How can a small helical protein cover a surface where greasy side chains lie among charged and polar ones? It has to bury hydrocarbon while finding partners for any polar groups it takes away from water. That is the problem posed by this site on a Staphylococcaceae transcriptional regulator. Every structure and outcome here is computed, and none has been tested at the bench.

The target, possibly one domain of the protein: MEQITLTKEELGLLNSIQERHINKFNVLVNDVFNEVVSNSNTFKEAKEKLKELRIHSGTNGDIEPLIDIYKKAEEKLEEKINATPIKK

The starting minibinder, 63 residues long: MSENEKFLKKILSQQGMSKKDLIDMVEKEMREAKRKAKPENAYEVLFFLDWLRNLLAIIRRKS

Predicted structure:
């Protein structure tokens, strides 16, 4: 019976892989957000486009279903709206 | 705590497990993650499976 341990180097590799996944996810969210906003004239239009993308997510049968990305882009848009100063 | 950190903690707490037992444990975790996958967490599952594959490769290389 062999007992297995993970070295500090191996644990570091696993951590770097996880960090790479987190960064890739954030890039995907930002790409979707920026494309939708750049193609929208109003916050309402952008919100509707992101909702449509989220609703239709997963219909492609792709290994990268995107509902989480669209939900995060929607959250990002809401944060931007809430942070936009009211002009008087 | 992420699923990665939870599983790693579980693995590191194991006593007396053989290489084969650890491989079986990782493979079981991969099957469970696939079974529990939903559209709203698909990216998390995809990345977790990739992370588990790398862990599995590390374990398989151990002598």
């Amino acid at each position: 019976m062999e007992q297995i341990t993970l070295t500090k180097e191996e644990l570091g590799l696993l951590n770097s892989i996880q960090e790479r996944h987190i960064n890739k996810f954030n890039v995907l969210v930002n790409d979707v957000f920026n494309e939708v906003v750049s193609n929208s004239n109003t916050f309402k239009e952008a919100k509707e486009k992101l909702k449509e993308l989220r609703i239709h997510s997963g219909t492609n049968g792709d290994i990268e279903p995107l509902i989480d990305i669209y939900k995060k882009a929607e959250e990002k848009l809401e944060e931007k709206i809430n942070a936009t100063p009211i002009k008087k | 705590m992420s699923e990665n950190e939870k599983f790693l903690k579980k693995i590191l707490s194991q006593q007396g497990m053989s290489k084969k037992d650890l491989i079986d444990m990782v493979e079981k975790e991969m099957r469970e993650a696939k079974r529990k996958a939903k559209p709203e967490n698909a990216y998390e599952v995809l990345f977790f499976l990739d992370w588990l594959r790398n862990l599995l490769a590390i374990i398989r290389r151990k002598s």

Each trial mutates the running best, initially this starting design, and is judged against it.

Is predicted binding enhanced by N41G? No, it is diminished. The binder's loop residue Asn41 only grazes target Asp68, whereas glycine makes a backbone hydrogen bond to target Glu64. Contacts also appear at target Leu11 and Ile4, but binder Ala42 and Phe47 lose their backbone hydrogen bonds to target Asp68 and His21. A more flexible loop may unsettle the start of helix 3.

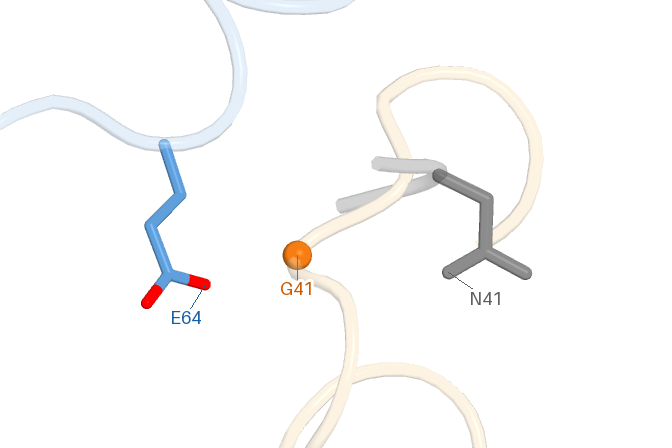
N41G near target Glu64, with the old binder laid onto the new pose, the old side chain gray, the new residue orange and the target blue. Dashes in these pictures mark polar contacts in a single prediction; the text follows the consensus of the predictions, so the two can differ.

Is K62E positive, negative or null for predicted affinity? Strongly negative, most likely. In the binder's tail, Lys62 rests against target Ile4, hydrogen-bonds to the backbone of Thr5 and forms a salt bridge with Glu10. With glutamate, no reliable complex emerges, plausibly because attraction to Glu10 becomes repulsion.

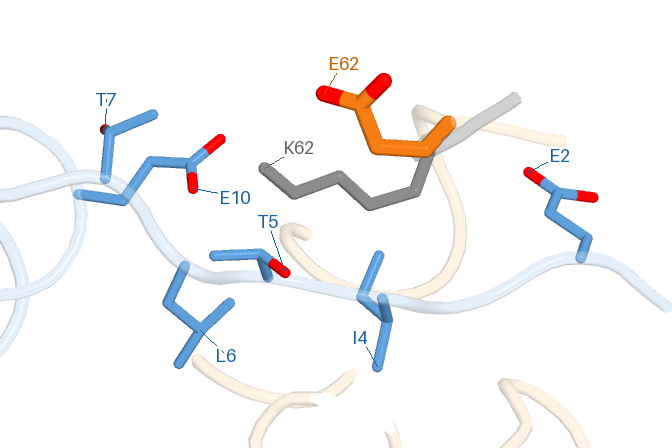
K62E beside target Ile4, Thr5 and Glu10.

Would K19G, F47L and L55D together count as affinity-maturing? No, they sharply erode predicted affinity. Originally, binder Lys19 in helix 2 meets target Ile4, while in helix 3 Phe47 lies against target His21 and Phe25, and Leu55 against target Leu6 and Leu14. The variant cannot be placed with confidence. Burying aspartate between leucines looks costly, but any of the three mutations could contribute.

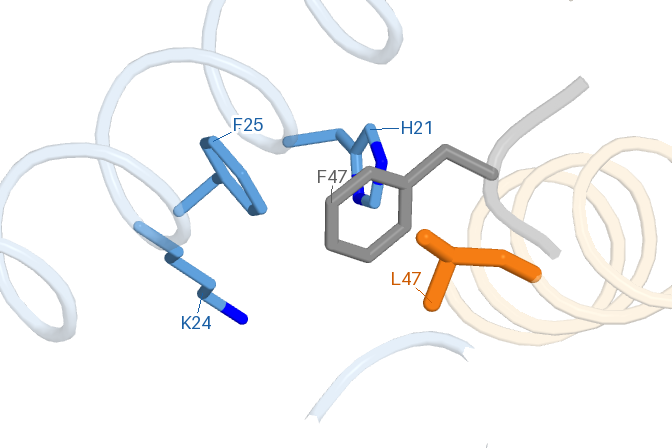
F47L with target His21, Lys24 and Phe25.

Is modelled binding up, down or flat after N54H? Flat. Asparagine and histidine at this helix 3 position both lean on target Ile17, so the ring finds no new partner. The running best keeps Asn54.

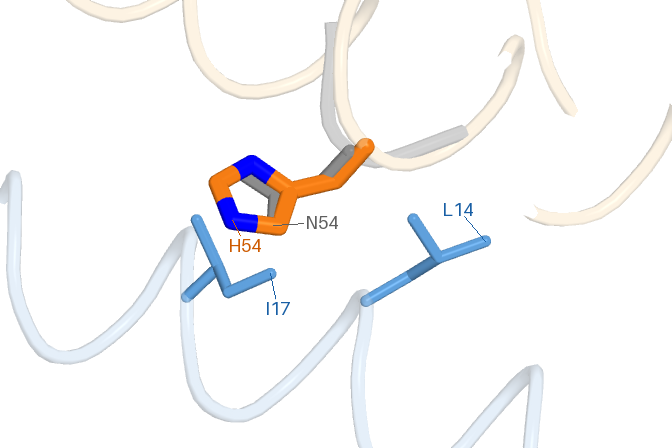
N54H near target Leu14 and Ile17.

Is A42S grounds for worry or for hope? Neither, as it seems to leave predicted binding alone. At the start of helix 3, either residue touches target Pro65 and hydrogen-bonds through its backbone to target Asp68. The added hydroxyl brings no evident benefit, and alanine stays.

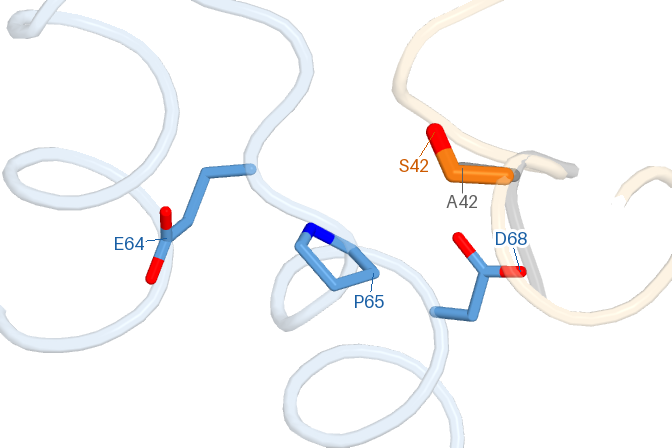
A42S beside target Glu64, Pro65 and Asp68.

Does combining N4S, L22N and F47E enhance predicted binding? No, it greatly diminishes it. Binder Asn4 in helix 1 normally meets target Gln18, Leu22 in helix 2 meets target Ile4, and Phe47 covers target His21 and Phe25. The variant has no convincing docked arrangement. Making two hydrophobic contacts polar may be responsible, though the effects cannot be separated.

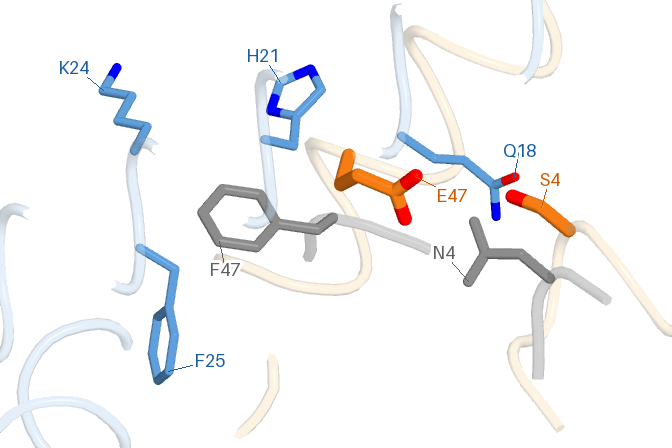
F47E and N4S with target Gln18, His21 and Phe25.

How does L12Q rate for computed affinity: positive, negative or null? Null, most likely. Leu12 in binder helix 1 just brushes target Leu6, and glutamine just brushes target Leu11. Binder Lys62 picks up a contact with target Leu6. Position 12 seems peripheral enough to accept a polar group, but the mutation is not kept.

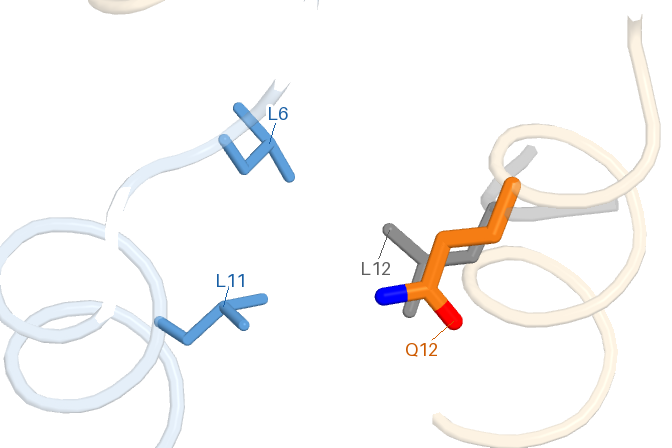
L12Q near target Leu6 and Leu11.

Would L8Y, P39Y and F47I mature affinity? No, they are predicted to erode it severely. Beforehand, binder Leu8 in helix 1 sits against target Leu11, the binder's loop residue Pro39 against target Ile67, and Phe47 against target His21 and Phe25. Afterwards there is no trustworthy placement. The tyrosines might crowd their sites, but this trial cannot assign blame.

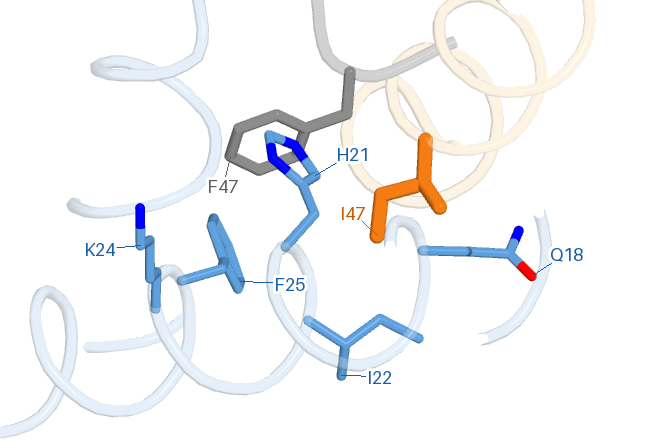
F47I amid target Gln18, His21, Ile22 and Phe25.

Up, down or flat: predicted binding after F47I alone? Far down. Phenylalanine offers a flat ring to target His21 and Phe25, along with a backbone hydrogen bond to His21, and with isoleucine the binder finds no dependable fit. This mutation alone could thus account for the previous result. Isoleucine branches next to the backbone and may be the wrong shape to reach along His21.

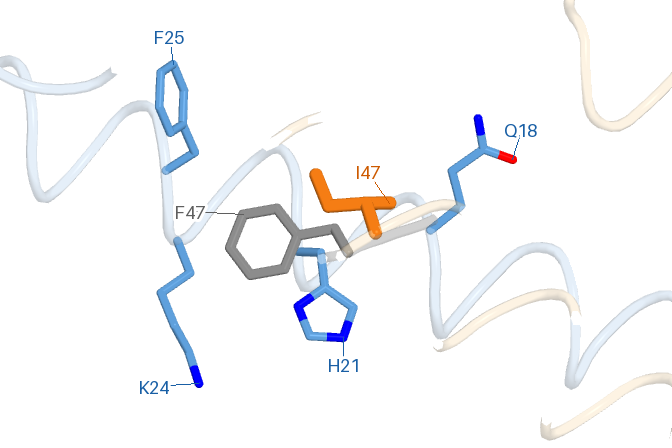
F47I on its own, facing target His21, Lys24 and Phe25.

Should Y43I cause concern or optimism? Neither, since modelled binding is about the same. Tyr43 in binder helix 3 contacts target Phe25 and Asp68, while isoleucine contacts Phe25, Pro65 and Ile69. Binder Pro39 gains target Glu64, but Ala42 loses its bond to target Asp68 and Phe47 leaves target Phe25. The gains and losses appear to balance, and tyrosine stays.

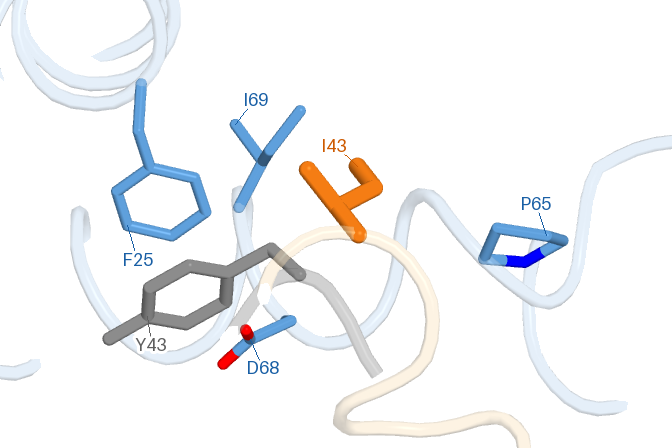
Y43I among target Phe25, Pro65, Asp68 and Ile69.

Is predicted binding enhanced by M17L, A42S and F47Q together? Yes, it is enhanced, and this becomes the running best. In the binder's first connecting loop, Met17 skims target Glu2, Gln3 and Ile4, and Leu17 skims only Ile4. Ser42 trades alanine's contact with target Pro65 for a hydrogen bond to the backbone of Glu64, keeping the bond to Asp68. Gln47 still lies along target His21, without phenylalanine's backbone bond or its contact with Phe25.

Elsewhere, binder Glu44 gains a backbone hydrogen bond to target Asp68, and Lys62 reaches target Leu6. Position 47 evidently need not be aromatic, perhaps because glutamine has the reach that isoleucine lacks. A42S alone changes little, and no single mutation can take the credit.

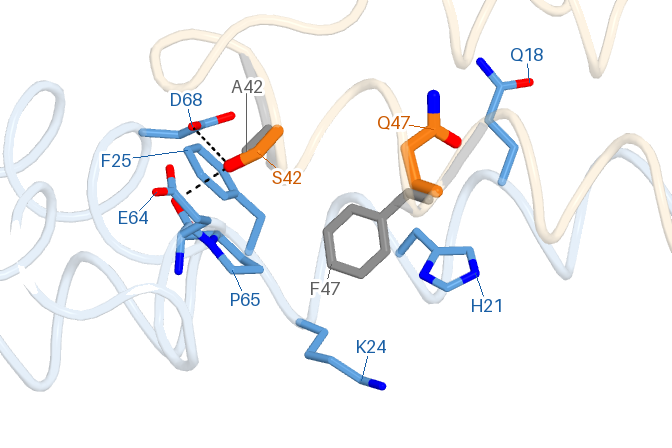
F47Q and A42S with target His21, Phe25, Glu64, Pro65 and Asp68.

Is K62N positive, negative or null for expected affinity? Strongly negative, most likely. Binder Lys62 now spans target Ile4 and Leu6 while bonding to Thr5 and Glu10, and asparagine leaves no credible complex. Since even a neutral replacement fails, lysine's length and positive charge probably matter in themselves.

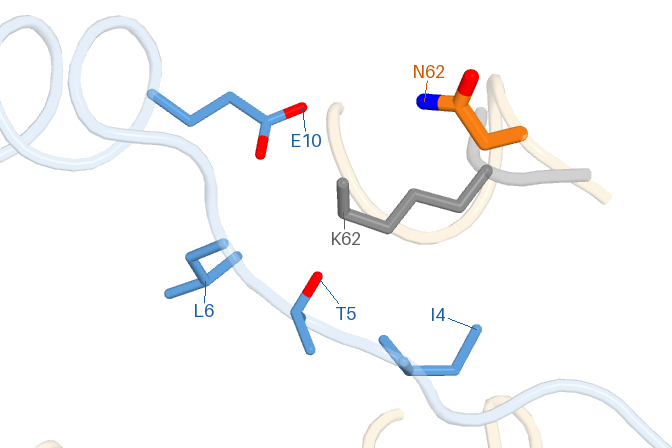
K62N laid onto the earlier pose, beside target Ile4, Thr5, Leu6 and Glu10.

Would L8K, L17Q and S63Y be an affinity-maturing set? No, predicted affinity erodes badly. Binder Leu8 contacts target Leu11, whereas Leu17 and the terminal Ser63 hardly reach the target's first few residues. The variant's position on the target is uncertain. Putting a charge into a leucine pairing is a reasonable suspect, though it is not tested alone.

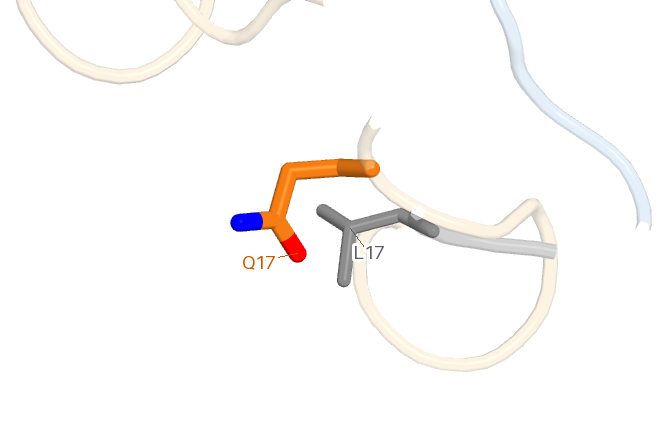
L17Q, with no target residue close enough to be drawn.

Does computed binding go up, down or stay flat with S18L, W51M and K62F? It goes far down. The binder's loop residue Ser18 only grazes target Ile4, but Trp51 in helix 3 covers target Leu14, Ile17 and Gln18 and hydrogen-bonds to the Leu14 backbone. No reliable fit survives. Methionine lacks tryptophan's broad ring and donor group, and phenylalanine cannot replace the salt bridge from Lys62 to target Glu10, so either loss might suffice.

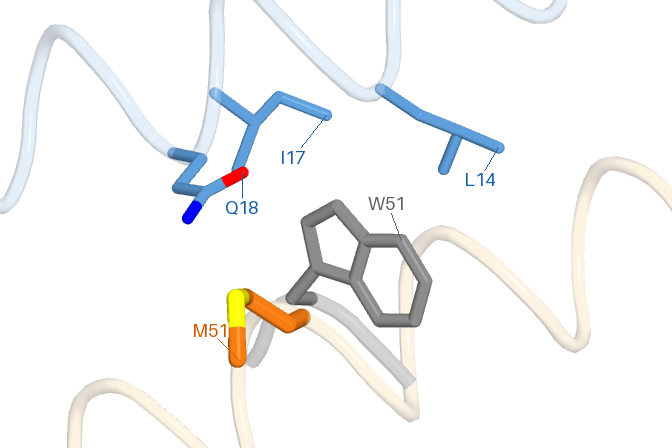
W51M laid onto the earlier pose, against target Leu14, Ile17 and Gln18.

Is Y43N a change to welcome or to worry about? One to worry about, as binding is predicted to worsen greatly. In the running best, Tyr43 touches target Phe25, Pro65 and Asp68, with hydrogen bonds to Asp68 and the His21 backbone. Asparagine gives no well-defined complex. Given the earlier tolerance of isoleucine, hydrophobic bulk is probably what is missing.

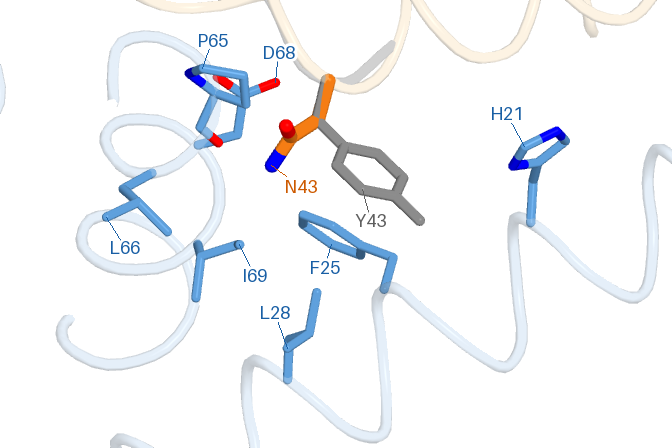
Y43N laid onto the earlier pose, among target His21, Phe25, Pro65 and Asp68.

Is predicted binding enhanced by N54H in the present background? Yes, it is enhanced, and His54 joins the running best. Both residues again rest on target Ile17, so the contacts do not explain the gain. The same mutation has no clear effect in the starting design, which suggests that its value depends on the mutations adopted since.

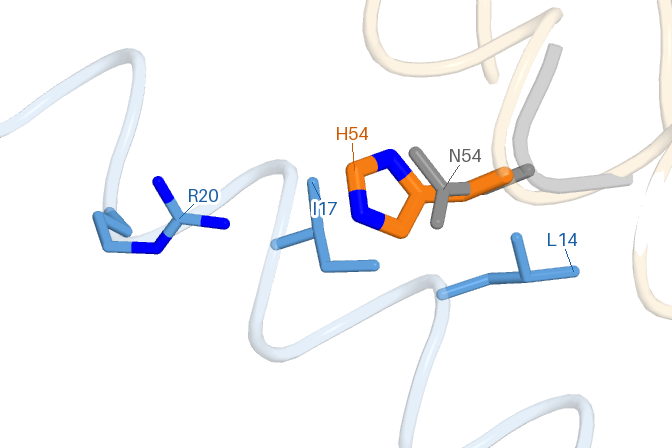
N54H with target Leu14, Ile17 and Arg20.

Are N4D, Q14V and E44M jointly positive, negative or null for modelled affinity? Strongly negative, most likely. Binder Asn4 meets target Gln18, and the binder's loop residue Gln14 lightly brushes target Gln3. Glu44 in helix 3 touches target Phe25 and bonds through its backbone to target Asp68, despite their like charges. Methionine would remove that repulsion, yet the variant cannot be docked convincingly, and the cause remains unresolved.

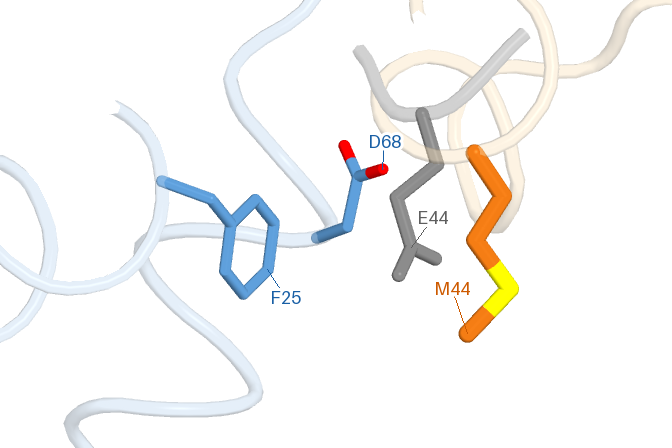
E44M laid onto the earlier pose, near target Phe25 and Asp68.

Would S2R, P39T and I58V mature affinity? No, predicted affinity falls steeply. Near the binder's amino terminus, Arg2 exchanges serine's hydrogen bond to target Gln18 for contact with Ile22. Thr39 loses proline's faint touch on target Ile67 and Asp68. In helix 3, Val58 keeps target Glu10 but no longer reaches Leu14.

Binder Asn4 and Asn41 gain hydrogen bonds to target Gln18 and Ile67, while Glu44 leaves target Phe25 and Gln47 loses a backbone bond to target His21. Thinner hydrophobic coverage may contribute, but no mutation is isolated.

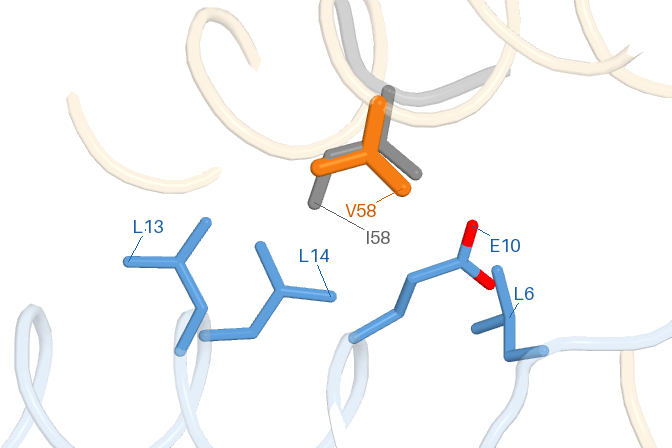
I58V beside target Leu6, Glu10, Leu13 and Leu14.

The best design overall carries M17L, A42S, F47Q and N54H. Its interface is modelled with confidence, and it is predicted to bind far better than the starting design.

Its sequence: MSENEKFLKKILSQQGLSKKDLIDMVEKEMREAKRKAKPENSYEVLQFLDWLRHLLAIIRRKS

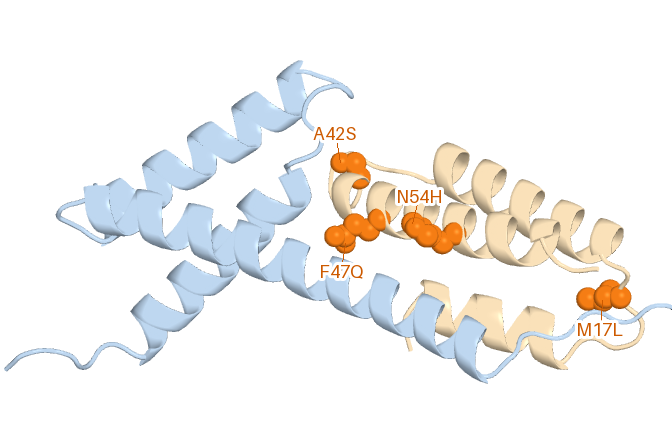
The final complex, with the target pale blue, the binder pale orange and the side chains that differ from the start as orange spheres.

The predictions favor a binder whose third helix carries most of the interface. Binder Trp51, Leu55 and Ile58 put large hydrophobic side chains around target Leu14, although they are only mutated in combinations. Single mutations give firmer support for hydrophobic bulk at binder position 43, facing target Phe25, and for a long, positive lysine at 62, paired with target Glu10. Position 47 accepts phenylalanine or glutamine along target His21, which also hydrogen-bonds to binder Asp50. Histidine at 54 is favored against target Ile17 once binder Leu17, Ser42 and Gln47 are present. The predictions argue against glycine at 41, asparagine at 43, isoleucine at 47, and an acidic or short neutral side chain at 62.